Designing a nanobody against a putative lumazine-binding protein

Our target is a putative lumazine-binding protein from Alphaproteobacteria: MSEEDQIRTVLKDYFDGLYFGDMTRFSSAFHPACRLFTVADGTVQTIDYAPYMERCAGRKPPVESGEPQVAEIIELTVSTSDTAHARVRDAFPPRTFVNELSLAKSEGSWKIVSKLYHAFG

Our starting nanobody, numbered sequentially rather than by an antibody scheme, is: QLQLVESGGGLVQPGGSLRLSCEASGFSLSDYAAGWYRQAPGKQRELVAFIDNDGFTRYADSVKGRFTISRDNAKNTVYLQMNSLRPEDTAIYYCATIRLSRDFTGVPEIYWGKGTPVTVSS

Predicted starting complex, target first:
């Protein structure tokens, strides 16, 4: 399995975990050191891994709204043997997101270590 | 032509059972996640049960332990076994199928059935 194929498997766990609210699958895509970032009102906002996972676990997942799954890889680059970047689109209705994901290969596994996102709508 | 046809609804006494069926035509259910949603008068449509391609299931809290979703890909059909029915389960039940992305380049797709009414009344 190529590095790209391995990363695509991680991203599938990310997309499907988000869509179904499957926190085991969703969290498996992330390294626990992951931080999330966005810009709100001109200011960089940060979210640590644990509060982010708690927030996701406490929300009704997209499947409950009956919306189709939004899961698109816009760009995927395997930069080195242990670093990669993916730009992906997903949704948490009513909003959609473009996410800049940094991935690292650690202990034989690819994991998301950073998510910078923009919410539309 | 993609089509979902629900059947098995009807009138049932509290505590009774019904089995809903959703047969797909024009596509293979093996490529889709599938679920049941319901809508009572004056309420929003809500998820009842969902099963993905890999067998992960999700149930609304109100039906856990009473309802079971299953699929039979050979018959291109999804089932909802509804036991211990209550008046609060009265609604129109809709089947839906969702293509979960595997190549991440496709347009998101969801297809809805026309619904089958279920009435639980003493």
């Amino acid at each position: 399995m190529s590095e790209e194929d391995q990363i695509r498997t991680v991203l599938k766990d990310y997309f499907d975990g988000l869509y179904f609210g499957d926190m085991t699958r969703f969290s498996s895509a992330f390294h626990p050191a992951c931080r999330l970032f966005t810009v709100a009102d001109g200011t960089v906002q940060t979210i640590d891994y644990a509060p982010y996972m708690e927030r996701c676990a406490g929300r009704k997942p997209p499947v409950e709204s009956g919306e189709p799954q939004v899961a698109e890889i816009i760009e995927l680059t395997v930069s080195t043997s242990d670093t990669a970047h993916a730009r992906v689109r997903d949704a948490f209705p009513p909003r959609t997101f473009v996410n800049e994901l940094s991935l690292a290969k650690s202990e034989g596994s690819w994991k998301i270590v950073s998510k910078l996102y923009h919410a539309f709508g | 032509q993609l089509q979902l046809v629900e059947s098995g609804g009807g009138l049932v006494q509290p505590g009774g059972s019904l089995r809903l069926s959703c047969e797909a035509s024009g596509f293979s259910l093996s490529d889709y996640a599938a679920g049941w949603y319901r809508q009572a008068p004056g309420k929003q449509r809500e998820l009842v049960a969902f099963i993905d391609n890999d067998g992960f299931t999700r149930y609304a809290d109100s039906v856990k332990g009473r309802f079971t979703i299953s699929r039979d890909n050979a018959k291109n059909t999804v089932y909802l076994q509804m036991n211990s029915l209550r008046p609060e389960d009265t609604a129109i039940y809709y089947c839906a199928t969702i293509r979960l992305s595997r190549d991440f380049t496709g347009v998101p797709e969801i297809y809805w059935g026309k619904g089958t009414p279920v009435t639980v009344s003493s």

Every structure and binding change here is a computed prediction, not a measurement.

If we introduce D52T+N53D+T57A, we see tighter predicted binding. All three sit in the binder's CDR2. Asp52 lies against the target's Phe20 and forms a salt bridge with its Arg25, whereas Thr52 keeps only the Phe20 contact. Positions 53 and 57 have no lasting contact before or after. The salt bridge seems dispensable, though the contacts do not really explain the gain. This variant becomes the current lead.

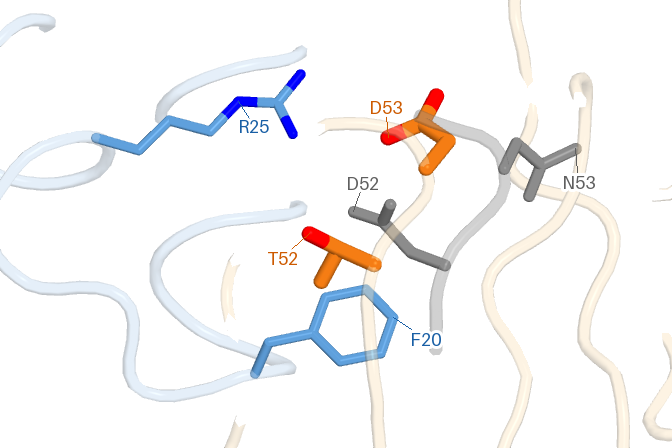
Here are D52T and N53D near the target's Phe20 and Arg25, with old side chains gray, new ones orange and target residues blue. Dashes in these pictures mark polar contacts in a single prediction; the discussion ignores those that don't recur across predictions.

After F56K+R58K+I110F, the binder shows a loss in predicted affinity relative to the current lead. In CDR2, Lys56 trades a ring lying across the target's Phe20, Gly21 and Asp22 for a salt bridge to Asp22. Lys58 loses arginine's contact with target Pro61 and its salt bridge to Glu64. In CDR3, Phe110 adds target Gly66 to its neighbours, Glu67 and Pro68. The CDR2 losses are plausible culprits, and we keep the lead.

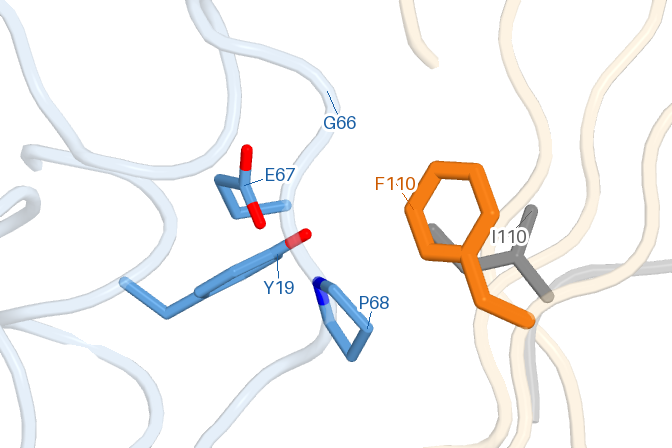
This is I110F beside the target's Tyr19, Gly66, Glu67 and Pro68.

As far as binding the target goes, T52Y+I98F+D103Y is predicted to be severely detrimental. In the lead, Thr52 meets target Phe20, while CDR3's Ile98 meets target Tyr19 and Asp103 grazes target Arg8. The variant cannot be placed reliably, so we have no new contacts to read. Crowding by the added rings is only a guess.

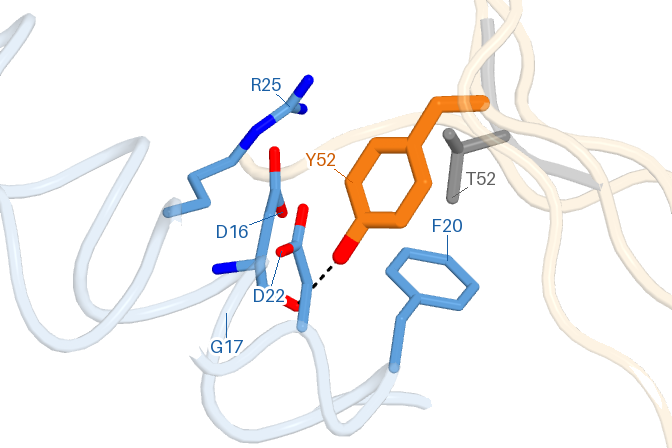
We see T52Y among the target's Asp16, Phe20, Asp22 and Arg25.

We check S101R+F104A in silico, and it looks like a major downgrade. Position 101 only brushes the target's Lys12 and Gln69 either way. But Phe104, in CDR3, nestles among the target's Lys12, Phe15, Ala71, Glu72 and Ile73, where a helix meets a strand, and its backbone hydrogen-bonds to that of Ile73. Alanine retains only some packing against Ile73. Removing the ring probably removes an anchor.

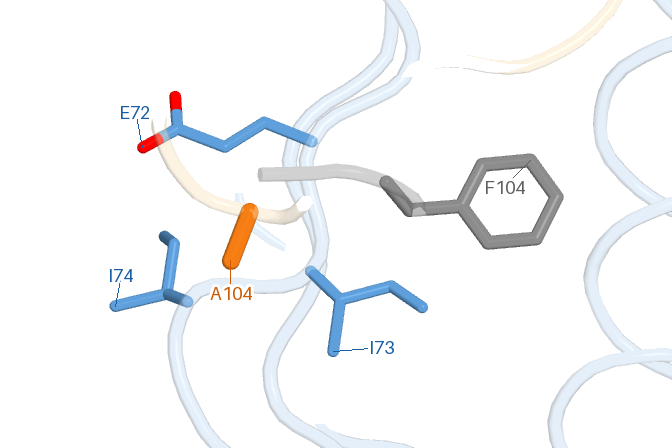
F104A appears by the target's Glu72, Ile73 and Ile74, with the old binder laid onto the new pose.

Now we look at F56Y+D103E, and the predicted call is that it reduces binding. Tyr56 stays against the target's Asp22 but leaves Phe20 and Gly21, while Glu103, like the aspartate before it, hardly reaches target Arg8. The lost packing may matter, though binder positions 108 and 110 also shed contacts.

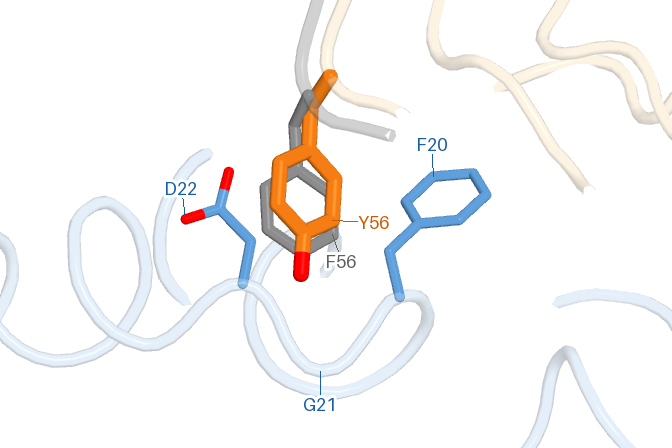
This view shows F56Y with the target's Phe20, Gly21 and Asp22.

Binding after D54E+L100D is, by prediction, reduced. Glu54 turns a faint contact with target Arg25 into a salt bridge. In CDR3, Asp100 gives up leucine's packing against target Phe20 and pairs with Lys12, but it also approaches the target's negatively charged Asp16. Meanwhile, the binder's Phe104 loses its backbone bond to target Ile73. New salt bridges apparently do not repay those costs.

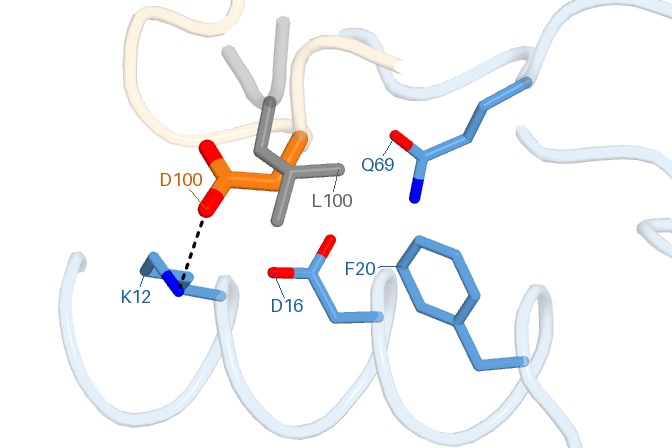
Here is L100D amid the target's Lys12, Asp16, Phe20 and Gln69.

If we introduce T52A+D54E+F56N, we see looser modelled binding. Ala52 still meets target Phe20, and Glu54 this time only skims target Arg25, much as aspartate does. The clearest change is at 56, where small, polar asparagine abandons the ring's contacts and just grazes target Asp22. That suggests this patch prefers a broad nonpolar face.

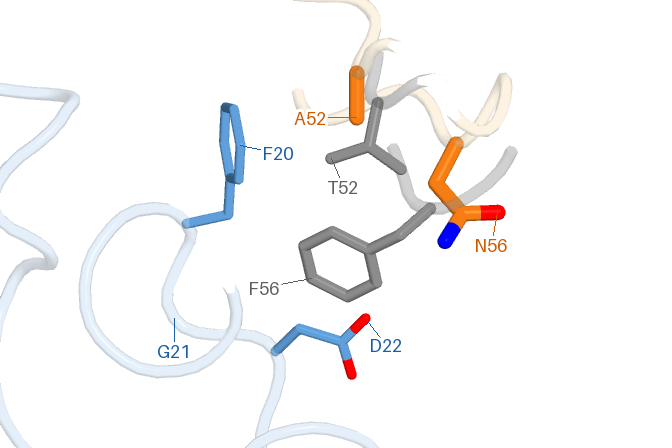
F56N and T52A are shown with the target's Phe20, Gly21 and Asp22.

After V107T+I110R, we expect lower affinity than the current lead's. Position 107 makes no persistent contact in either form. Arg110 lies against the target's Gly66 and hydrogen-bonds to its backbone, but gives up isoleucine's packing with Glu67 and Pro68. A compact hydrophobic side chain may suit this target loop better. Our lead is still the first variant.

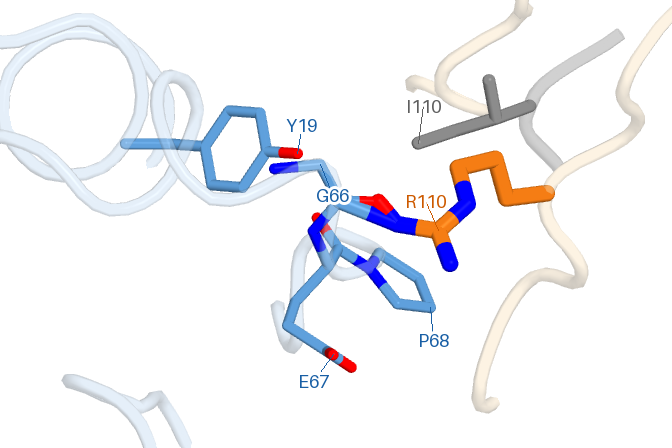
This is I110R near the target's Tyr19, Gly66, Glu67 and Pro68.

As far as predicted binding goes, I98V+P108N is strongly beneficial. The shorter Val98 draws back from target Tyr19. Where Pro108 simply rests against target Gln69, Asn108 hydrogen-bonds to it, both backbone to backbone and through a side chain. The binder's Gly106 also gains a backbone bond to target Ala71, and its Asp54 a salt bridge to target Arg25. Proline has no backbone NH to donate and restricts the chain's shape, so replacing it may let CDR3 pair with the target like a strand. We cannot divide the credit, and both substitutions go forward in the new lead.

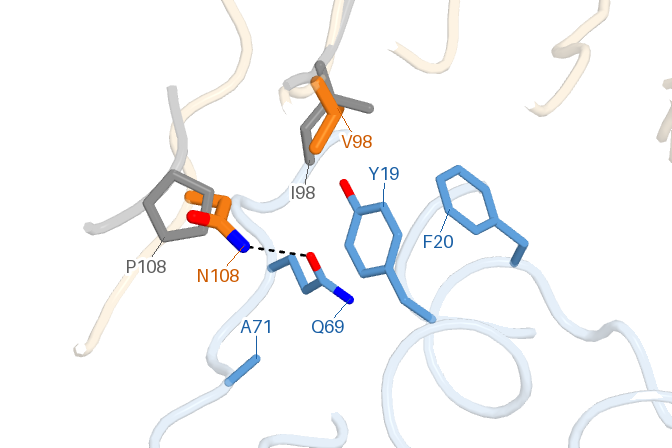
We see P108N and I98V with the target's Tyr19, Phe20, Gln69 and Ala71.

Checked in silico, A33V+F56Y+F104V looks like a steep downgrade from that lead. In CDR1, Val33 touches target Phe20 as alanine does. Tyr56 leaves Phe20 but hydrogen-bonds to the backbone of target Gly21. Val104 holds none of phenylalanine's contacts, which is probably the main damage. Being hydrophobic seems insufficient here if the side chain is short.

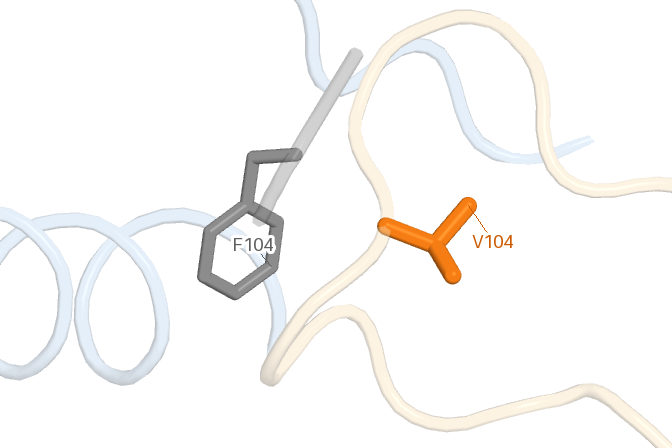
F104V is shown with the old binder laid onto the new pose and no target residue close enough to draw.

We turn to V98H+F104N+V107Q, where the prediction is greatly reduced binding. His98 actually gains contacts, hydrogen-bonding to the target's Tyr19 and reaching Phe20 and Val63. But Gln107 loses the contact that valine now makes with target Pro68, and Asn104 keeps only target Ile73, without the backbone bond. Again, a smaller residue at 104 is the likely problem.

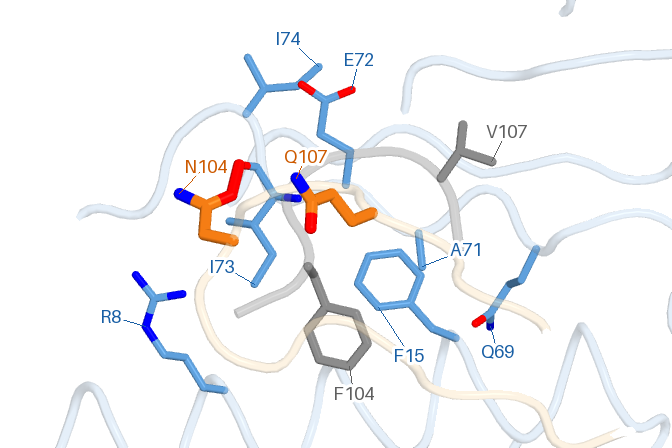
Here are F104N and V107Q with the target's Phe15, Gln69, Ala71, Glu72 and Ile73.

Computed binding after F56Y+L100M+G106D is essentially unchanged. Tyr56 this time keeps all of phenylalanine's packing and adds a hydrogen bond to the backbone of target Gly21. Met100 covers target Phe20 as leucine does and extends to Asp16. Asp106 preserves the backbone bond to target Ala71, though it sits near the like-charged Glu72. The main contacts survive, which may explain the tie, and the lead stays.

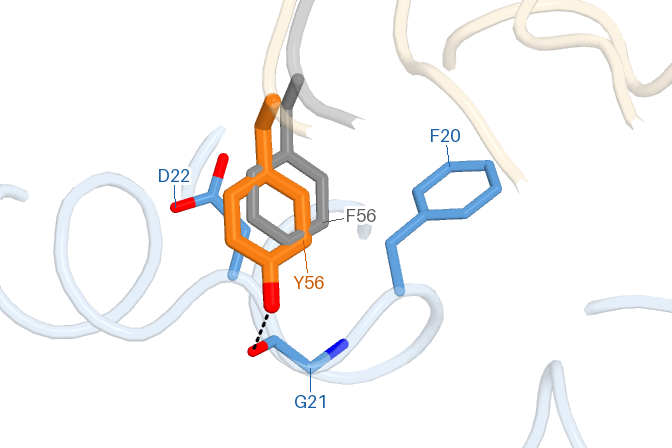
This view shows F56Y beside the target's Phe20, Gly21 and Asp22.

If we introduce A57T+F104L+E109P, predicted binding holds about steady. Position 57 still has no stable contact, and Pro109 loosens glutamate's contact with target Pro68. Leu104 fits against the target's Leu11, Lys12, Phe15 and Ile73 and keeps the backbone bond to Ile73. So this site seems to need hydrophobic reach more than aromaticity. We carry none of these forward.

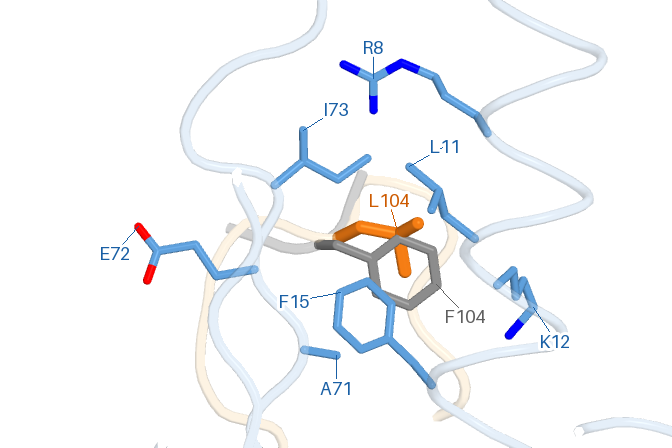
F104L appears among the target's Leu11, Lys12, Phe15 and Ile73.

After G106M+I110W, the binder shows a large drop in modelled affinity. Met106 lies against the target's Val70, Glu72 and Arg89, but glycine's backbone bond to Ala71 is gone, as is the one between binder Asn108 and target Gln69. Trp110 keeps target Gly66 and swaps Glu67 for Pro68. Added bulk at either position may pull CDR3 out of its backbone pairing.

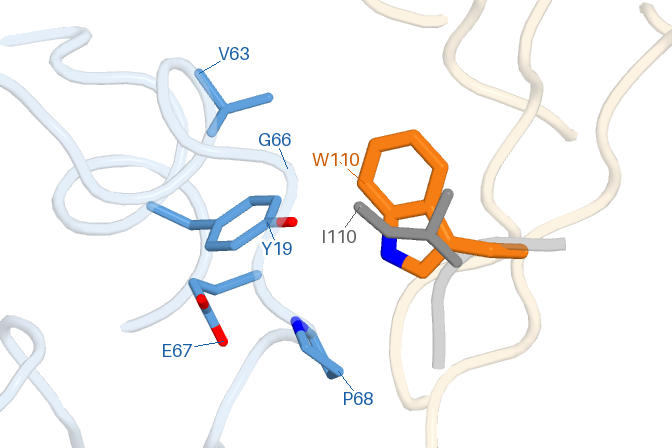
This is I110W with the target's Val63, Gly66, Glu67 and Pro68.

For binding the target, A33V+R58I+V98L is predicted to be highly detrimental. Val33 keeps the contact with target Phe20, and Leu98 restores packing against target Tyr19. Ile58, however, loses arginine's hold on the target's Pro61 and Glu64, salt bridge included. That echoes the lysine variant, although Val33 and larger residues at 98 also appear in other heavy losses.

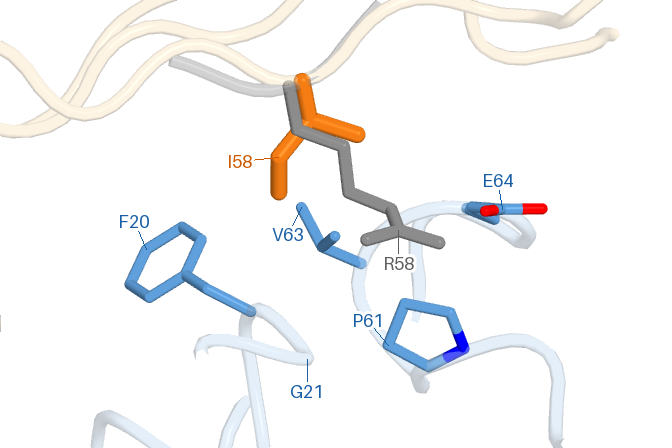
We see R58I near the target's Phe20, Pro61, Val63 and Glu64.

Our best design overall carries D52T+N53D+T57A+I98V+P108N. It has a confidently modelled interface and is predicted to bind far better than the start: QLQLVESGGGLVQPGGSLRLSCEASGFSLSDYAAGWYRQAPGKQRELVAFITDDGFARYADSVKGRFTISRDNAKNTVYLQMNSLRPEDTAIYYCATVRLSRDFTGVNEIYWGKGTPVTVSS

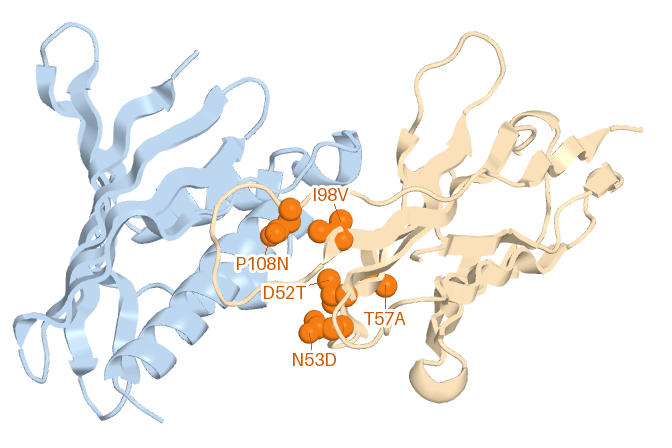
The whole final complex has the target in pale blue, the binder in pale orange and side chains that differ from the start as orange spheres.

So what does this target want? The predictions favor a large hydrophobic side chain at binder position 104, phenylalanine or leucine, set against the target's Lys12, Phe15 and Ile73. They also favor a CDR3 backbone that pairs with target Gln69 and Ala71, as it does with Gly106, Asn108 and the accompanying Val98. Around target Phe20 they favor largely nonpolar cover, supplied by the binder's Ala33, Phe50, Thr52, Phe56 and Leu100, and opposite target Glu64 they favor arginine at 58.

Because the substitutions come in groups, the warnings are inferences. The predictions argue against small or polar residues at 104, losing the ring at 56 or the arginine at 58, negative charge at 100, proline at 108, and extra bulk at 98 or 110. Above all, they favor protecting the hydrophobic anchor and the backbone pairing over adding new salt bridges.